The binder, an antibody Fv, covered a patch of strands and neighbouring loops on the TRAM domain of Bacteroides fragilis RimO, the ribosomal protein uS12 methylthiotransferase. This surface was rich in acidic side chains, set around aromatic and aliphatic residues and an arginine.

Target sequence: ASKVGQKMKVIIDRIEGEYYIGRTEFDSPEVDPEVLIRCEGDNLMIGNFYQVQVIDSDEFDLFGEII

Starting design: VH: QVQLPESGPRLVKPSETLSLTCSVSGEGFNIDRMNFTWIRQHPGKGLEWIGNIYSDGSTEYSPSLKTRLTISIDTSKNQFYLRLNSATAADTAVYYCARLKRLPLPGGTESESIDVWGQGTTVTVSS VL: DIVMTQSPLSLPVTPGEPASISCRSSQSVQNSYGKNYLDWYLQKPGQSPQLLIYLNSLQYSGVPDRFSGSGSGTYFTLKISRVEAEDVGVYYCMQSIEKPLTFGQGTKVEIK

Computed backbone of the complex, before any changes:
């Protein structure tokens, strides 16, 4: 289902290139999409939760920004 | 919250260089990953984009100003700058510095929004 | 350059009533994935502009739900479901699909 425009709590798992990679607190890591957030001057800590607005999605991933 | 006060001379003589500084301050920011823009607003008129400076040091300039325009950054001072050579009365405006928010989208594309603005500084070009 | 044209240029309103502002672009601001690169900004009297809506329909943090954006391609609308006194100011649309970034000429919303 489309989650665009939703605000959700996302845990940061790792950094890949220019992106933080996370998942929602309710997602199954094997089947649910990852959340991509651009590294933009935020000093996000791996293992912490953040409020994220979903701005788009594709068949594999959600794209979000910290709010 | 990031804050972006502008500073510089309020009066510039024609043919001289208009120079402004934006000081980046606030809590929990890493300027090395931030992107910035300059916008101006002529008296009684709307908003005009001047140019961007990106975290990798690259710039993009409005075609109408490109030949006179330099935007630069000093990350050790948390400041970025606007220089507009050969000022004329047409450059009289309120100048804003702002944060350019780049948003990831599918297909490796990104949009740009201007989410944090300075308070603006008025520059008058007059003899 | 993409020209952004707003209508109306002046919009007198009564508090509590809805308001609507349109923005038309000279070229599509929609990318190949259907995403519209269209923002709305509000400049209140004596203040700097502030972001209200980005990517056509997403509300920026702290923006009241009464503000909503819609449209696609070359025609976009900002709606205020119930105007409040603090909503007065000049509203601008902006496209970011290509450079130069360009703004509409503004719509002045004021209490009549």
């Amino acid at each position: 289902a489309s989650k665009v425009g939703q605000k959700m709590k996302v845990i940061i798992d790792r950094i890949e290139g220019e992106y933080y990679i996370g998942r929602t607190e309710f997602d199954s890591p094997e089947v649910d999409p990852e959340v991509l957030i651009r590294c933009e001057g935020d000093n996000l800590m791996i293992g912490n939760f953040y409020q994220v607005q979903v701005i788009d999605s594709d068949e594999f991933d959600l794209f979000g920004e910290i709010i | 919250q990031v804050q972006l006060p502008e500073s510089g001379p309020r009066l510039v003589k024609p043919s001289e260089t208009l120079s402004l500084t934006c000081s980046v301050s606030g809590e929990g920011f890493n300027i090395d990953r931030m992107n910035f823009t300059w916008i101006r607003q002529h008296p009684g008129k709307g908003l005009e984009w001047i140019g961007n400076i990106y975290s990798d040091g690259s710039t993009e300039y409005s075609p109408s100003l490109k030949t006179r325009l330099t935007i630069s950054i000093d990350t050790s001072k948390n400041q970025f700058y606007l220089r507009l050579n050969s000022a004329t009365a047409a450059d009289t405006a309120v100048y804003y510095c702002a944060r350019l928010k780049r948003l990831p989208l599918p297909g490796g594309t990104e949009s740009e929004s201007i989410d944090v603005w300075g308070q603006g500084t008025t520059v008058t070009v007059s003899s | 350059d993409i020209v952004m044209t707003q209508s109306p240029l002046s919009l007198p309103v009564t508090p509590g009533e809805p308001a609507s502002i349109s923005c038309r672009s000279s070229q599509s601001v929609q990318n190949s994935y259907g995403k519209n690169y269209l923002d709305w900004y509000l400049q209140k009297p004596g203040q700097s502009p502030q972001l209200l809506i980005y990517l056509n329909s997403l509300q920026y943090s702290g923006v009241p739900d009464r503000f909503s954006g819609s449209g696609s391609g070359t025609y976009f609308t900002l709606k205020i479901s119930r105007v409040e006194a603090e909503d007065v100011g000049v509203y601008y649309c902006m496209q970011s699909i290509e450079k130069p970034l360009t703004f509409g000429q503004g719509t002045k919303v004021e209490i009549k």

Every structure and ranking here reflects how a predictive model saw the interface, and none was measured in a laboratory. Numbering is sequential along each chain. Binder residues are marked VH or VL, and unmarked residues belong to the target.

At the start, CDR-H3 lay across Y19, R38, I55, F63 and E65, CDR-H1 met the loop around G41, and VL covered the strand from Q53 to D56. Each step was made on the template, meaning the best design so far, and compared with it.

## Step 1: VH P104T

VH P104T, in CDR-H3, ranked worse than the starting design. The proline had nestled against Y19, R38, I55 and F63. A polar threonine may have fitted this largely nonpolar patch less well, but the variant could not be placed reliably, so its contacts were unknown.

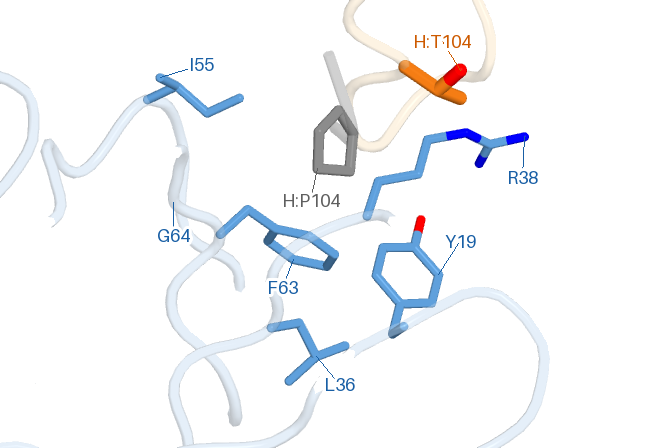
VH P104T is shown near Y19, R38, I55 and F63, with the old side chain gray, the new one orange and target residues blue. These views use one predicted model apiece and draw its polar contacts as dashes; the discussion ignores those that don't recur across predictions.

## Step 2: VL L55I

The calculation disfavored VL L55I, in CDR-L2. The leucine had only grazed the target's I55, and the variant's position on the target was uncertain. So marginal a contact did not explain the result.

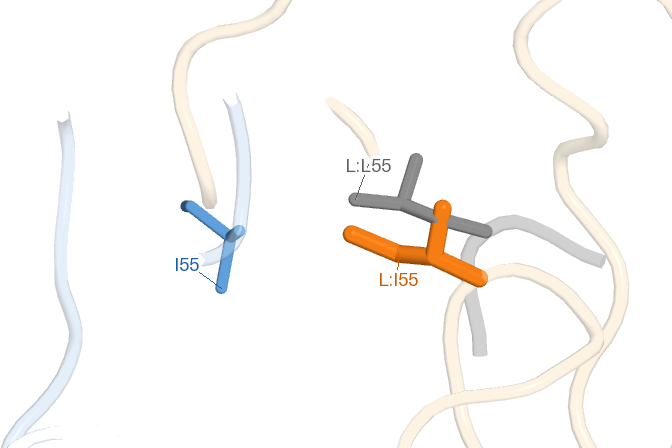
VL L55I is shown beside the target's I55.

## Step 3: VH L103H

VH L103H, in CDR-H3, ranked better and became the template. The leucine had rested against I55 and E65, whereas the histidine lay against E65 and hydrogen-bonded to it. Giving that carboxylate a polar partner in place of a hydrocarbon probably accounted for the gain.

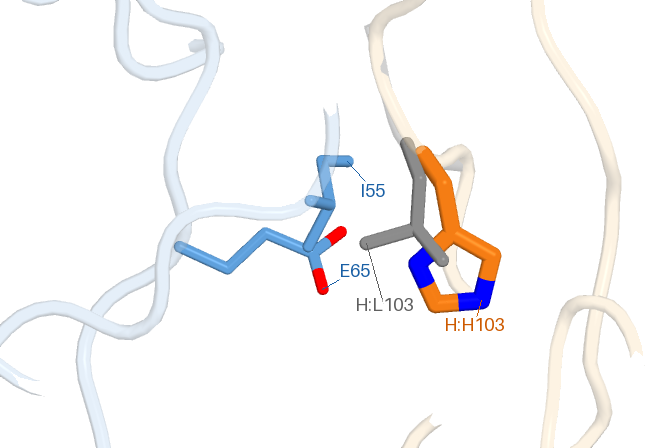
VH L103H is shown with I55 and E65.

## Step 4: VH K101R

With VH K101R, also in CDR-H3, the design ranked worse. The lysine had leaned on E65, while the arginine formed a salt bridge with D42. Hydrogen bonds appeared from VH G28 to N43 and from VH N35 to E40, but VH R33 lost its packing with E40, as did VH P106 with D58. The added polar contacts apparently did not repay the disturbed fit.

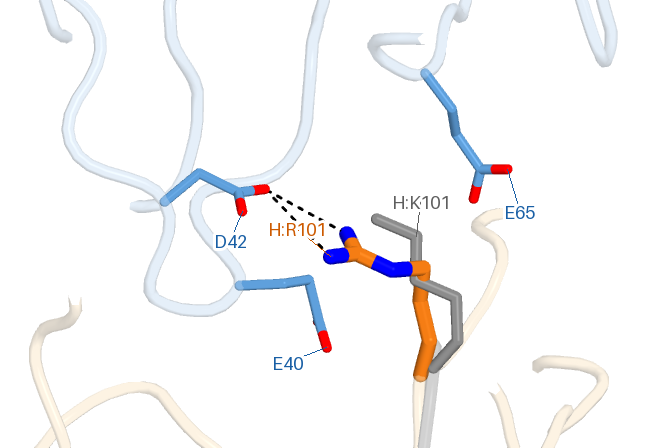
VH K101R appears among E40, D42 and E65.

## Step 5: VH M34S

VH M34S, in CDR-H1, was disfavored. The methionine had brushed E40 and G41, and the serine brushed only G41. VH R33 gained a backbone hydrogen bond with G41, while VH N30 stopped packing there. The methionine may have mattered more for shaping its own loop than for touching the target.

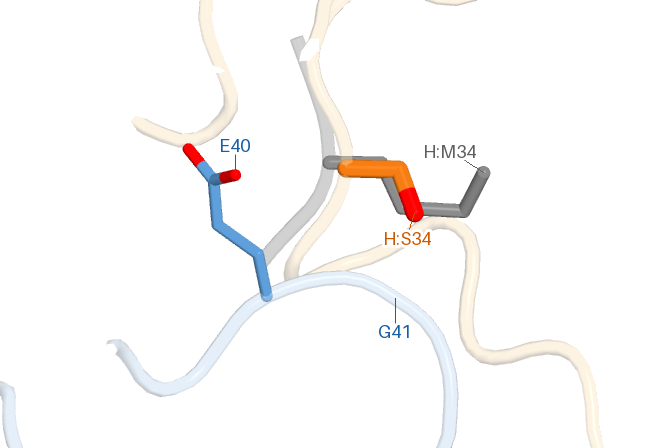
VH M34S is shown near E40 and G41.

## Step 6: VH R33L

The CDR-H1 substitution VH R33L ranked worse. Packing moved from C39 and E40 to E40 and G41, and VH P106 came away from D58. Removing a positive charge beside an acidic loop was a plausible cost.

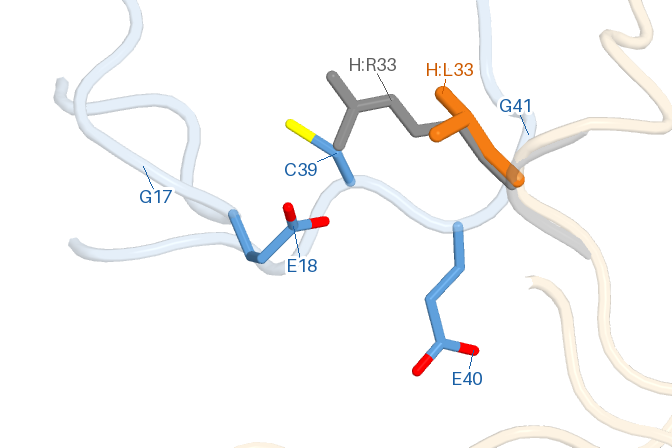
VH R33L is drawn with G17, E18, C39, E40 and G41.

## Step 7: VH L105N/VL Q59T

The calculation disfavored VH L105N/VL Q59T, in CDR-H3 and CDR-L2. The asparagine scarcely reached D56, where the leucine had packed, while the threonine kept the glutamine's backbone hydrogen bond to Q53. VL K35 lost its hydrogen bond to the I55 backbone, although contacts formed elsewhere with G41, N43 and Q53. A looser fit around D56 may have been responsible, but neither substitution was tested alone.

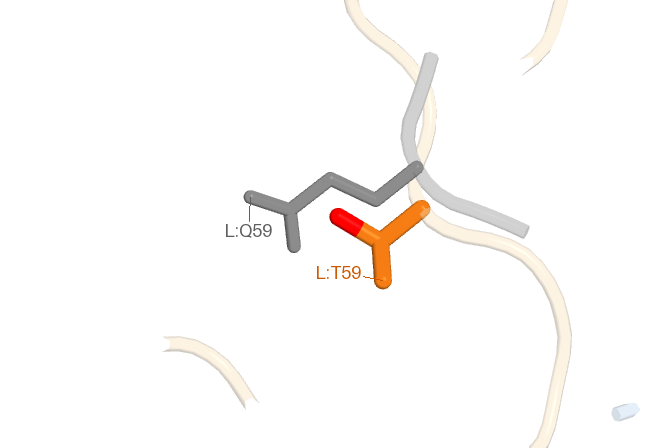
VL Q59T is shown with no target residue near enough to draw.

## Step 8: VH L105Y

VH L105Y ranked worse than the template. The tyrosine sat against D56 as the leucine had, but the adjacent VH P106 lost its packing with D58. The larger ring found no new partner and may have nudged the loop aside.

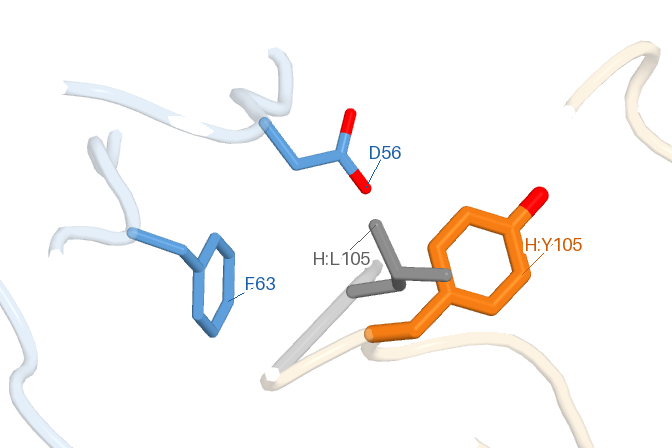
VH L105Y is shown with D56 and F63.

## Step 9: VL Y54H

The framework substitution VL Y54H ranked far worse. The tyrosine had hydrogen-bonded to Q53 and E65 and lain against I55, and no dependable arrangement emerged with histidine. A smaller, more polar ring could have compromised the packing, the hydrogen bonds or both.

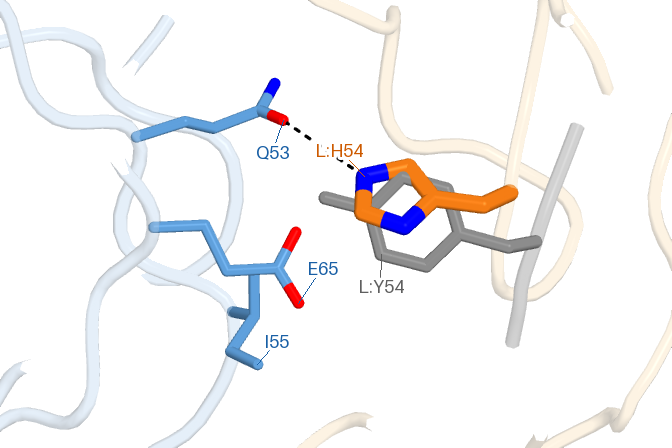
VL Y54H appears beside Q53, I55 and E65.

## Step 10: VL Y54R

VL Y54R was strongly disfavored, and again the complex could not be modelled with confidence. Although arginine could in principle have paired with E65, it was probably a poor replacement for the tyrosine ring against nonpolar I55.

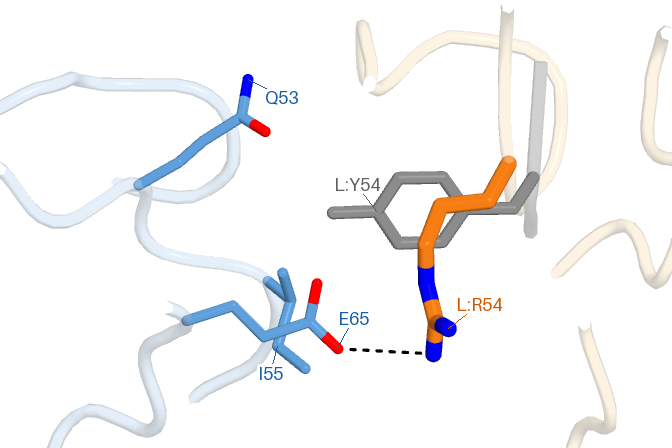
VL Y54R appears beside Q53, I55 and E65.

## Step 11: VH F29I

VH F29I, in CDR-H1, left the ranking about the same and was not carried forward. The phenylalanine had skimmed G41 and N43, and the isoleucine skimmed G41 alone, consistent with a position that contributed little directly.

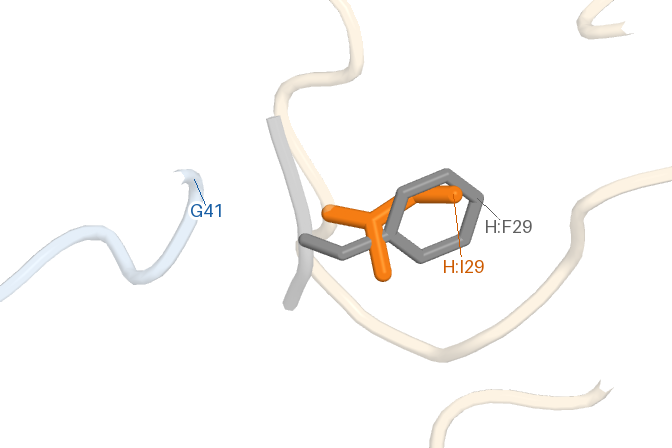
VH F29I is shown near G41.

## Step 12: VH E110Q

The design ranked worse with VH E110Q, in CDR-H3. The glutamate's salt bridge with R38 gave way to a glancing contact. VH G28 gained a backbone hydrogen bond with N43, and VH P106 lost its packing with D58. Because glutamine is nearly the same size as glutamate, the missing charge was the likeliest cause.

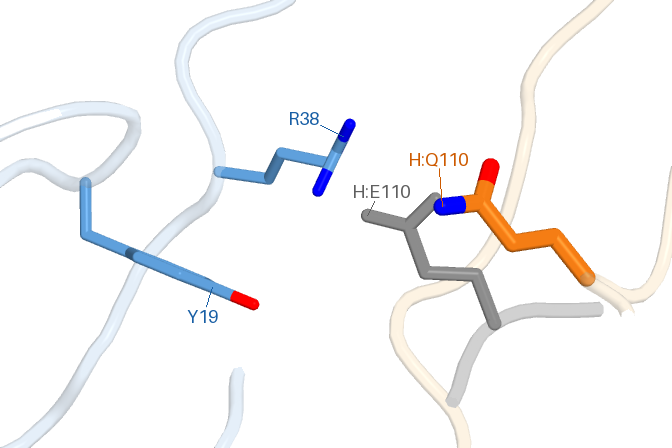
VH E110Q is drawn with Y19 and R38.

## Step 13: VH F29L/VH E110A

VH F29L/VH E110A ranked far worse and yielded no trustworthy structure. Alanine could not supply the salt bridge to R38, whereas the phenylalanine had hardly met the target. The two preceding steps cast suspicion on VH E110A, but the effects were not separated.

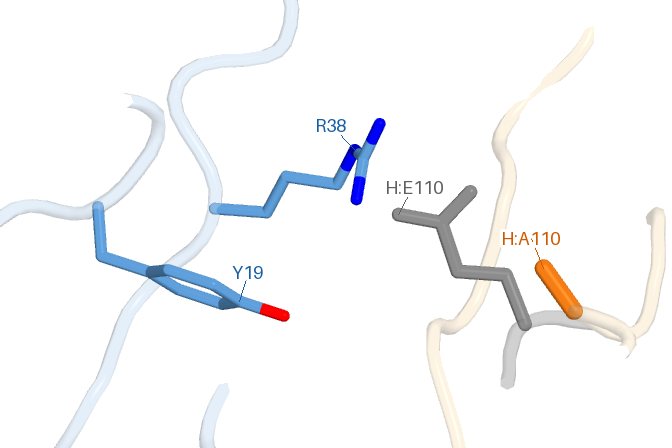
VH E110A is drawn with Y19 and R38.

## Step 14: VH P106R

The calculation strongly favored VH P106R, in CDR-H3, which joined VH L103H in the template. The proline had packed against D56, D58 and F63. The arginine stayed against D56 and D58 and added a backbone hydrogen bond to D56. Replacing proline frees a backbone NH, and a positive charge probably suited these aspartates, though no salt bridge was seen.

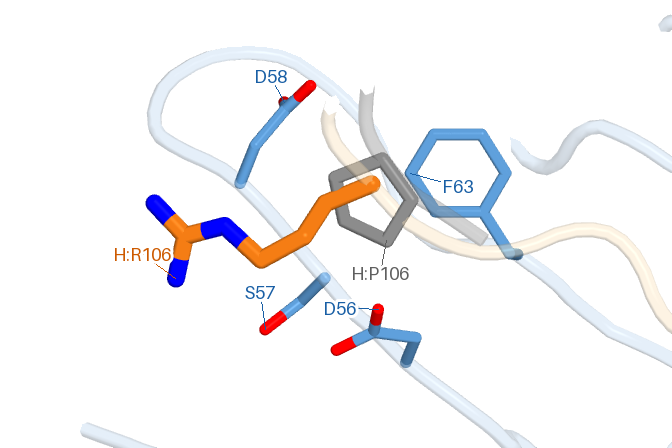
VH P106R is shown with D56, S57, D58 and F63.

## Step 15: VH P104T/VL Y54F

VH P104T/VL Y54F ranked better, and both substitutions were kept. The threonine retained the proline's packing with Y19 and F63, gave up that with I55, and now met R38 through a hydrogen bond. The phenylalanine stayed against I55 without the tyrosine's hydrogen bonds to Q53 and E65, suggesting that steps 9 and 10 had suffered mainly from losing the nonpolar ring.

Neither substitution could be credited alone. VH P104T had ranked worse in step 1, so its effect may have depended on the intervening CDR-H3 changes, or VL Y54F may have compensated for it.

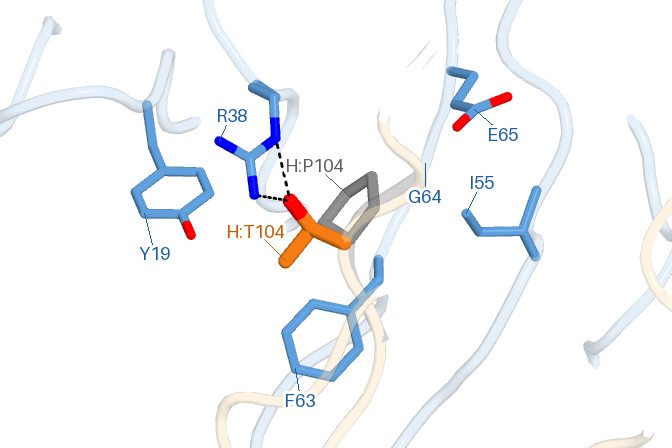
VH P104T is shown among Y19, R38, I55, F63 and E65.

## The best design and its interface

The best design carried VH L103H/P104T/P106R and VL Y54F. It ranked far better than the start, and its interface was predicted with confidence.

Final design: VH: QVQLPESGPRLVKPSETLSLTCSVSGEGFNIDRMNFTWIRQHPGKGLEWIGNIYSDGSTEYSPSLKTRLTISIDTSKNQFYLRLNSATAADTAVYYCARLKRHTLRGGTESESIDVWGQGTTVTVSS VL: DIVMTQSPLSLPVTPGEPASISCRSSQSVQNSYGKNYLDWYLQKPGQSPQLLIFLNSLQYSGVPDRFSGSGSGTYFTLKISRVEAEDVGVYYCMQSIEKPLTFGQGTKVEIK

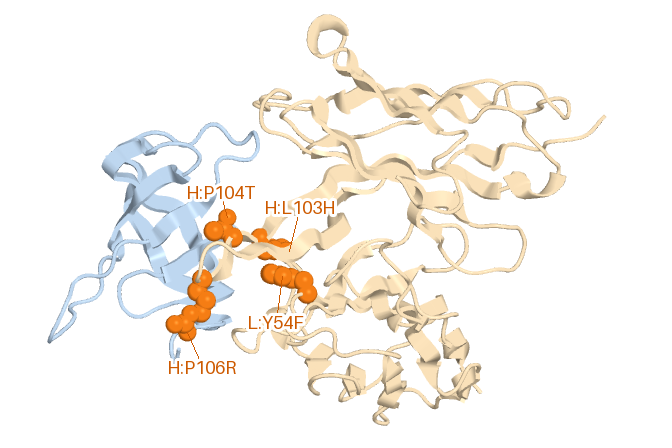
The whole final complex is shown with the target pale blue, the binder pale orange and the side chains that differ from the start as orange spheres.

The predictions favored an interface carried by CDR-H3, with a histidine at VH 103 to hydrogen-bond to E65, an arginine at VH 106 beside D56 and D58, and a glutamate at VH 110 to pair with R38. VH 104 suited a compact side chain against Y19 and F63, with threonine favored only in the final combination, and leucine remained the preferred residue at VH 105. At VL 54 they favored a six-membered aromatic ring against I55, whose hydroxyl appeared dispensable. VL K35, paired with D56, and VH N30 and VH R102, with their backbone hydrogen bonds, also held the modelled interface but were never varied.

The predictions most strongly disfavored histidine or arginine at VL 54 and the pair of substitutions that put alanine at VH 110. They also argued against neutralizing VH E110 or VH R33, shortening VH M34, and making even the conservative swaps VH K101R and VL L55I. Added hydrogen bonds around G41 and N43 did not raise the ranking in variants that lost packing elsewhere.